Scientist: How does a nanobody cover greasy strand surfaces while also satisfying the charges and exposed backbone of neighbouring loops? That is the problem at this site on a SPOR domain-containing protein from Ligilactobacillus salivarius.

The target is: MESVYIVQMTFSGVKNYVVGVFENLEDAEKVATDKMSKVTNDYYWVDGIPGTKFLVENAKEKIQVMLTVKKYLVNNK

The starting nanobody is: QLQLVESGGGLVQAGGSMRLSCAASRNINRFIYGWHRQAPGKQRELVAKIFLIFAYEADSVKGRFTISRDNTKNTVYLQMNSLKVEDTAVYYCAANDVRGKQDYWGQGTQVTVSS

Computed backbone of the complex, before any changes:
């Protein structure tokens, strides 16, 4: 296994928690969506920053809840 | 719509530092902001991007340049350290509305690094 995907959940841009570590992107995305669905059903993916995908709530002014899915290389040395 | 105005460019000695600013006319929370540069005779290239607090710097500038933002001032910054002659270029601020398919560009600011 050469890479993993780490899912983290961020509240108010300050508190950040590891939700899980996954071997494939599909599982990471599913878990992220499941977590966000417990907060809101109105959300979207952002895929504009290399190496990281974002699942963000659809907020009018300020994003309070977000998940990130970031790829890490195993043995990153 | 969205207007971007760069400032902070100019002449600097190699090894020096400079900070570029990009003032946005609207709340920048929902946008992906970036800095691009174009040296004479070259294609425009990505330098850095930021979404919220999540930053990316291109390999050619990693460890030397840092992108950041201040939401209270609707401003994005590019801190450039250990400048090299090859960093000489026009630097452009760009913004992408992640919900829309619109890219916004500033007019650019010249950075010249002398040896």
């Amino acid at each position: 296994m050469e890479s993993v995907y780490i899912v983290q959940m961020t509240f108010s841009g300050v508190k950040n928690y590891v939700v899980g570590v996954f071997e494939n992107l599909e599982d990471a995305e599913k878990v992220a969506t499941d977590k966000m669905s417990k907060v809101t059903n109105d959300y979207y993916w952002v895929d504009g920053i290399p190496g990281t995908k974002f699942l963000v709530e659809n907020a009018k002014e300020k994003i309070q809840v977000m998940l990130t899915v970031k790829k890490y290389l195993v043995n990153n040395k | 719509q969205l207007q971007l105005v760069e400032s902070g460019g100019g002449l600097v000695q190699a090894g020096g530092s400079m900070r570029l600013s990009c003032a946005a006319s609207r709340n920048i929370n929902r946008f992906i902001y970036g800095w691009h540069r174009q040296a004479p005779g070259k294609q425009r290239e990505l330098v850095a991007k930021i979404f919220l607090i999540f930053a990316y710097e291109a390999d050619s500038v990693k460890g030397r340049f840092t992108i950041s933002r201040d939401n209270t001032k609707n401003t994005v910054y590019l801190q450039m350290n250990s400048l090299k002659v090859e960093d000489t270029a026009v630097y452009y601020c760009a913004a992408n509305d992640v919900r829309g398919k619109q890219d916004y560009w500033g007019q650019g600011t010249q950075v010249t690094v002398s040896s």

Colleague: All structures and outcomes here are computed predictions, so real binding may differ. Numbering runs sequentially along each chain, without an antibody scheme.

Scientist: The first trial is F54Y/V98T. Binder F54, in CDR2, lies against target F54, M66 and T68, and V98, in CDR3, against target V46. What happens?

Colleague: The modelled interface improves greatly, and this becomes the working design. Both positions keep their partners, while T98 adds a hydrogen bond to target Y44. In CDR1, R26 gains a salt bridge to target E61, and N29 pairs backbone to backbone with it. These polar links probably help, though neither mutation can be credited alone.

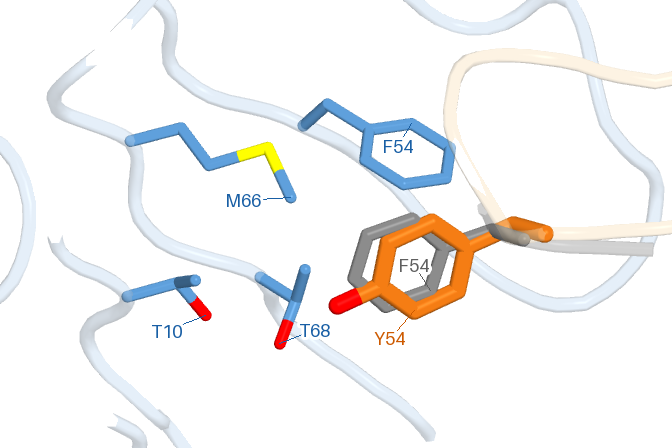
F54Y, with the old side chain gray, the new orange, and target T10, F54, M66 and T68 blue. Here and below, any dashes link polar atoms that lie close in one sampled model; the text counts only contacts that most of the models share.

Scientist: What about Y33F/Y54F? Binder Y33 has no lasting target contact, and Y54 has the three partners just described.

Colleague: The predicted effect is negative. Binder F54 retains those partners, but N29 loses its backbone pairing. Either missing hydroxyl could matter; the local contacts don't explain how.

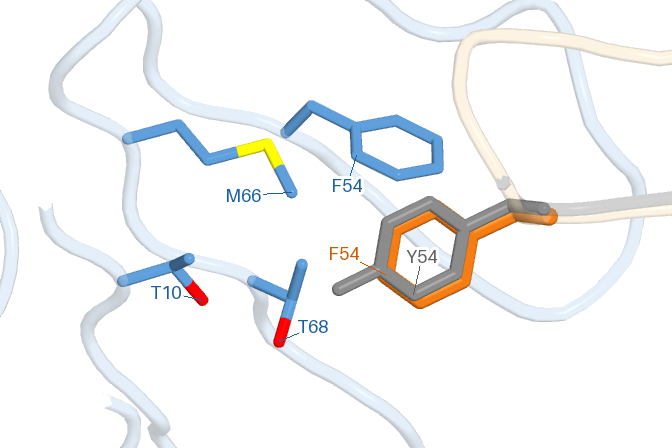
Y54F beside target T10, F54, M66 and T68.

Scientist: In I50D/R99Y, binder I50 only grazes target I49, while R99 rests on target Y44 and hydrogen-bonds to N58. How does that fare?

Colleague: It is predicted to bind far worse, with no reliable placement on the target. Tyrosine may fail to replace arginine's polar reach, or aspartate may disturb the nanobody's fold.

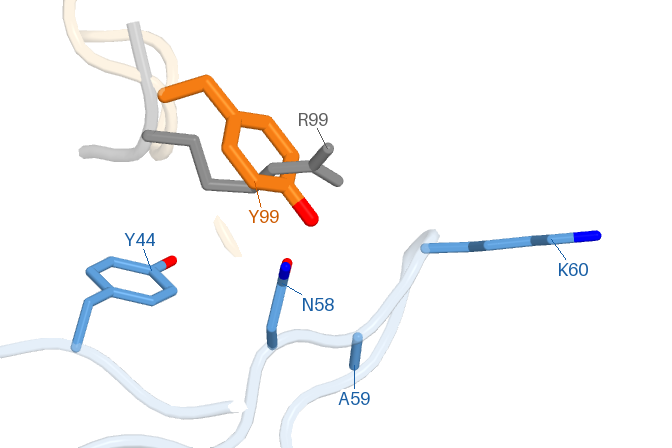
R99Y overlaid on the earlier design's pose, with target Y44, N58, A59 and K60.

Scientist: And R26Y/R30H? R26 has its salt bridge, and R30, also in CDR1, bonds to the target's K60 backbone and leans on I63.

Colleague: That is expected to reduce affinity. Y26 has no stable partner, H30 merely brushes target Y44, and N29's backbone pairing goes. The arginines may help hold CDR1 against this target loop.

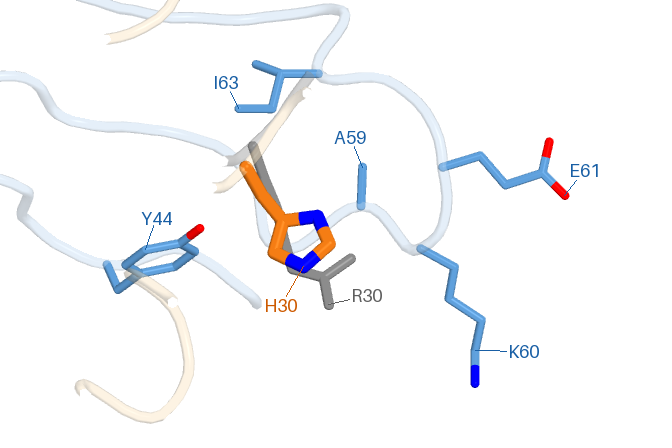
R30H near target Y44, K60, E61 and I63.

Scientist: N27Y/R30M changes that same R30, plus N27, which skims target E61. What follows?

Colleague: The modelled interface deteriorates. Y27 makes no lasting contact, and N29's pairing disappears. M30 touches target A59, E61 and I63 but loses the K60 bond, suggesting that extra packing is a poor substitute.

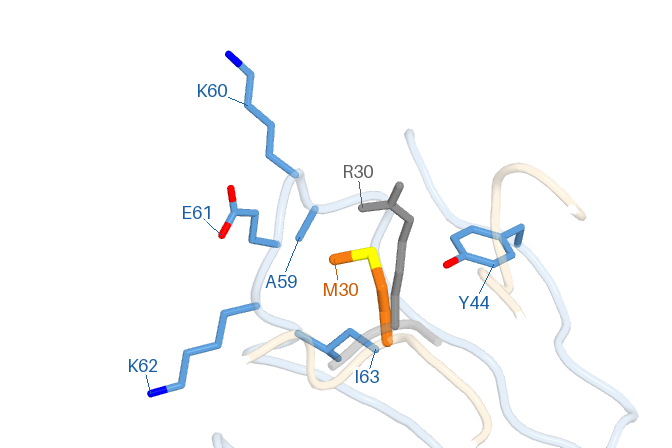
R30M with target A59, K60, E61 and I63.

Scientist: What of I53G/G100T, in CDR2 and CDR3? Neither original residue consistently touches the target.

Colleague: The pair is predicted to improve binding and joins the working design. Neither new residue makes steady contact either. Binder L52 takes over target I63 from F51, and Y54 leaves target M66. A change in loop shape is plausible, but the contacts don't establish a cause.

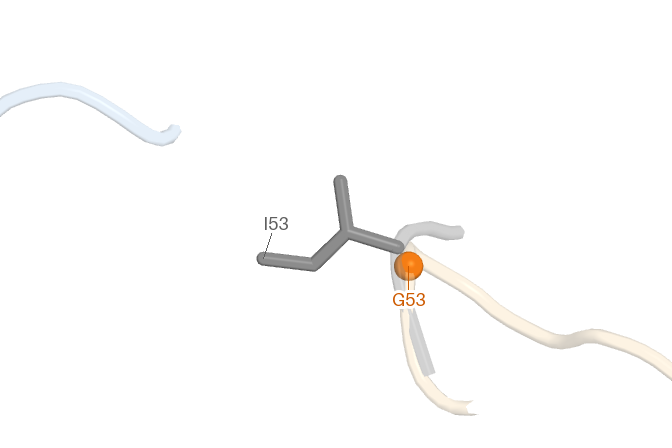
I53G, with no target residue close enough to draw.

Scientist: Consider I32D/K49S. Binder I32 sits against target G48, while K49 bonds to that glycine's backbone and lies along target I49.

Colleague: The predicted effect is strongly negative. D32 still meets G48, but S49 loses the hydrogen bond, and N29's pairing goes. Serine is probably too short, and aspartate may be uncomfortable beside backbone carbonyls.

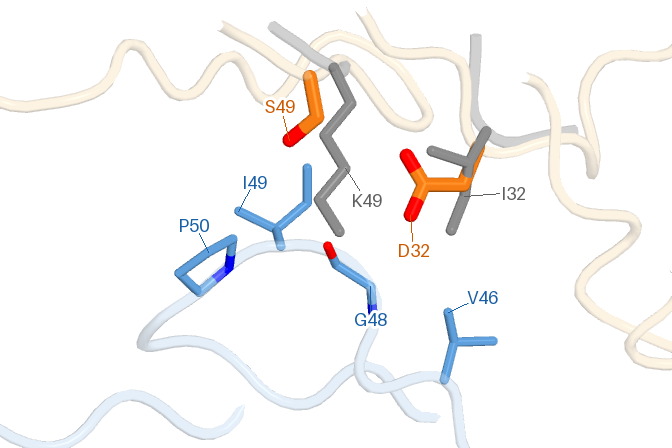
I32D/K49S beside target V46, G48, I49 and P50.

Scientist: How about N29D/L52M? Besides its pairing, binder N29 contacts target K62 and I63 and bonds to the I63 backbone. L52 covers target I63 and M66.

Colleague: Predicted binding is essentially unchanged, so the working design stays. D29 keeps both bonds and adds a salt bridge to target K62, and M52 keeps leucine's partners. Lost packing by binder I28 and R30 may offset any gain.

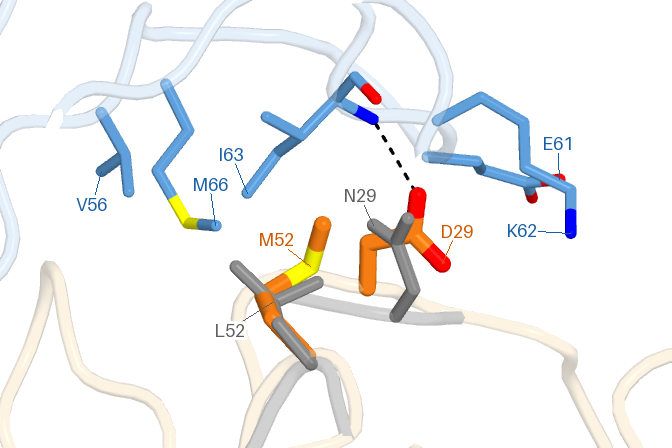
N29D/L52M with target E61, K62, I63 and M66.

Scientist: K49I/R99M replaces the side chains that bond to target G48 and N58. What is the result?

Colleague: It is predicted to impair binding. Binder I49 touches target I49, and M99 touches target Y44, but both hydrogen bonds vanish. Hydrophobic replacements apparently do only part of the job.

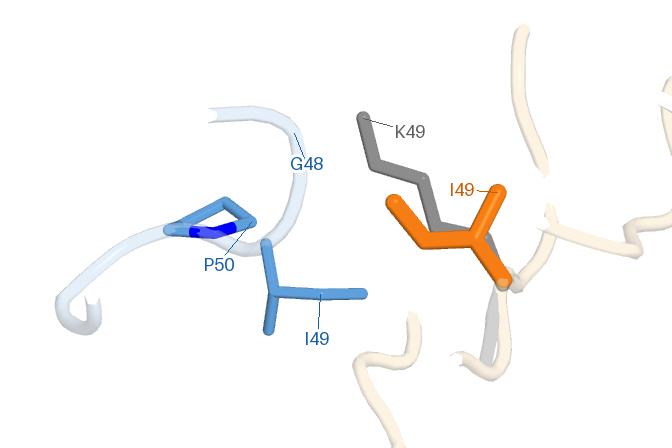
K49I near target G48, I49 and P50.

Scientist: And I50P/Y56D? Binder I50 grazes target I49, and Y56, in CDR2, rests on target P50.

Colleague: Affinity is expected to fall sharply, and no dependable bound arrangement emerges. Proline could distort the binder's strand, while aspartate would give up the ring that covers P50. Either might be responsible.

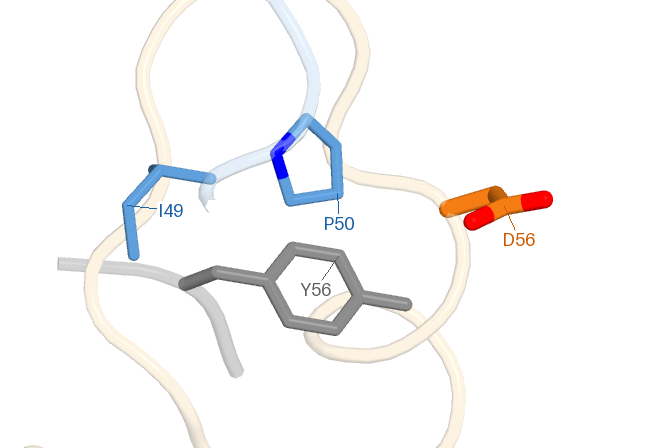
Y56D overlaid on the earlier design's pose, with target I49 and P50.

Scientist: What does N29R/K49R do? N29 engages target E61 through I63, and K49 engages target G48 and I49.

Colleague: This variant is predicted to bind worse. R29 only skims the loop, and R49 keeps the G48 bond but loses the packing on target I49. Arginine may be too long for the close fit at position 29.

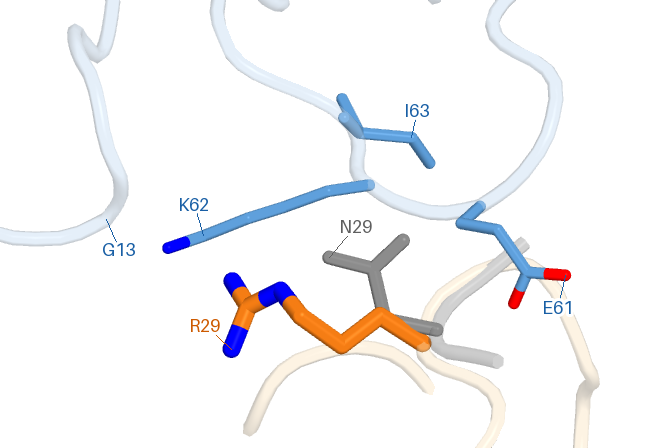
N29R beside target G13, E61, K62 and I63.

Scientist: Take R26K/T98W. R26 forms the salt bridge with target E61, while T98 bonds to target Y44 and touches V46.

Colleague: The modelled interface deteriorates markedly. W98 spreads over target Y44, V46 and V56 without the hydrogen bond. K26 loses the bridge despite retaining its charge, and N29's pairing goes too. Added bulk seems unable to repay these polar losses.

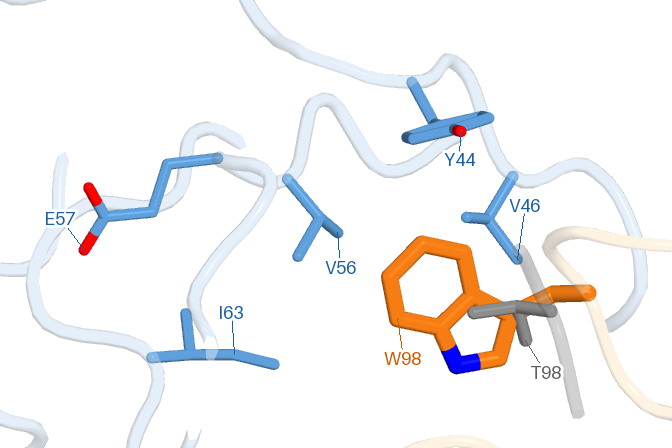
T98W with target Y44, V46 and V56.

Scientist: How does R30M/T98S compare? R30 contacts target K60 and I63, and T98 contacts target Y44 and V46.

Colleague: Its predicted effect is negative. S98 preserves threonine's contacts, but M30 keeps only I63, and binder R26, I28 and N29 lose links to target E61. That points toward R30M, though no trial tests it alone.

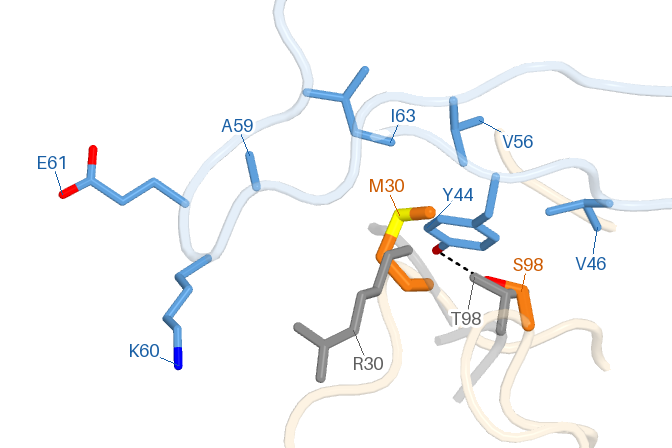
R30M/T98S near target Y44, V46, K60 and I63.

Scientist: What about N29W/I32T? N29 bonds to the target backbone at E61 and I63, and I32 lies against target G48.

Colleague: It is expected to reduce affinity substantially. W29 has a bond to E61's backbone, but the original pairing and I63 bond go, as do the polar links of binder R26 and R30. T32 loses G48. Tryptophan probably pushes CDR1 out of position.

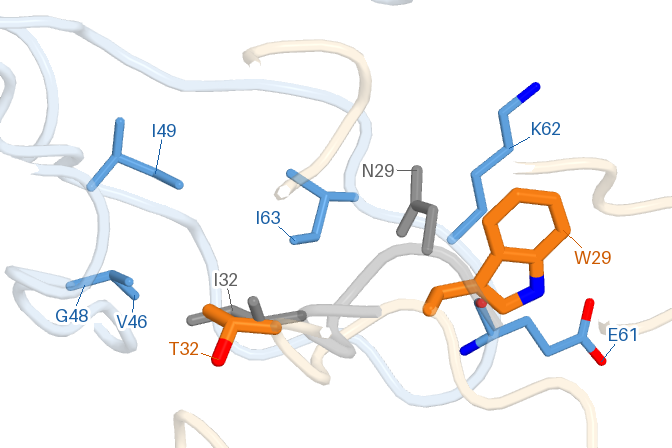
N29W/I32T with target G48, E61, K62 and I63.

Scientist: And N29D/D103Y? N29 has those same backbone bonds, while D103, in CDR3, has no regular target partner.

Colleague: The predicted effect is neutral, and neither mutation is kept. Y103 finds no partner either. D29 preserves both bonds, this time without the salt bridge to target K62, so its size and hydrogen bonding seem more important than its charge.

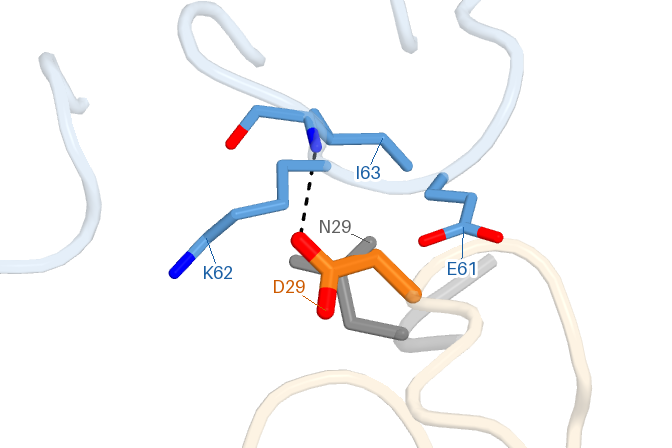
N29D beside target E61, K62 and I63.

Scientist: In R30Y/F51L, R30 contacts target K60 and I63, and F51, in CDR2, spans target V46, I49, F54 and V56. What happens?

Colleague: The pair is predicted to impair binding. Y30 retains the K60 bond, but L51 no longer reaches target V56, and N29 stops packing against I63. Leucine may underfill the hydrophobic patch, or tyrosine may shift CDR1.

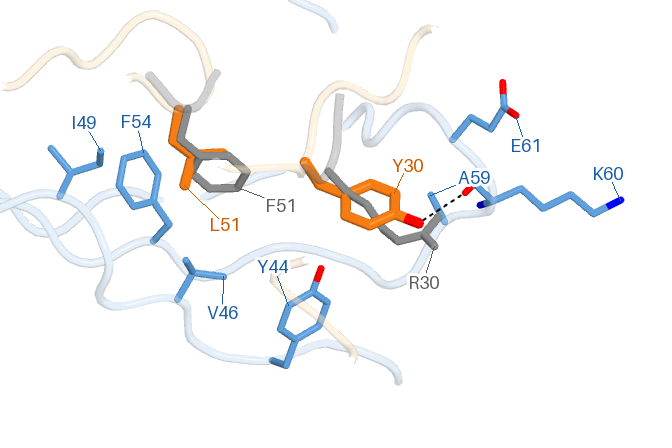
R30Y/F51L with target V46, I49, F54, K60 and E61.

Scientist: Which design is best overall?

Colleague: The one carrying I53G/F54Y/V98T/G100T, which has a confidently modelled interface and is predicted to bind far better than the start.

Its sequence is: QLQLVESGGGLVQAGGSMRLSCAASRNINRFIYGWHRQAPGKQRELVAKIFLGYAYEADSVKGRFTISRDNTKNTVYLQMNSLKVEDTAVYYCAANDTRTKQDYWGQGTQVTVSS

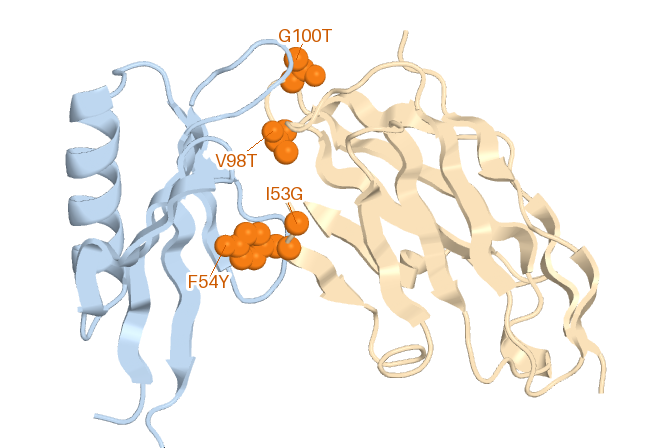
The final complex, with the target pale blue, the binder pale orange, and side chains differing from the start as orange spheres.

Scientist: So what does this target want from a binder?

Colleague: The predictions favor a hydrophobic centre with well-placed hydrogen bonds around it. In CDR2, aromatic F51 and Y54 and leucine or methionine at 52 cover the nonpolar surface, while Y56 meets target P50. Binder I32 and K49 flank target G48, with lysine supplying both a bond and packing.

For the target's K60 to I63 loop, they favor arginines at binder positions 26 and 30 and a compact asparagine or aspartate at 29. In CDR3, a small hydroxyl side chain at 98 suits target Y44, and arginine at 99 reaches target N58. Binder G53 and T100 are favored together, apparently indirectly.

Because the mutations come in pairs, these individual preferences remain inferences. The predictions argue against bulky residues at 29 or 98, against trading hydrogen bonds for hydrophobic contact, and against putting aspartate at 32, 50 or 56, or proline at 50.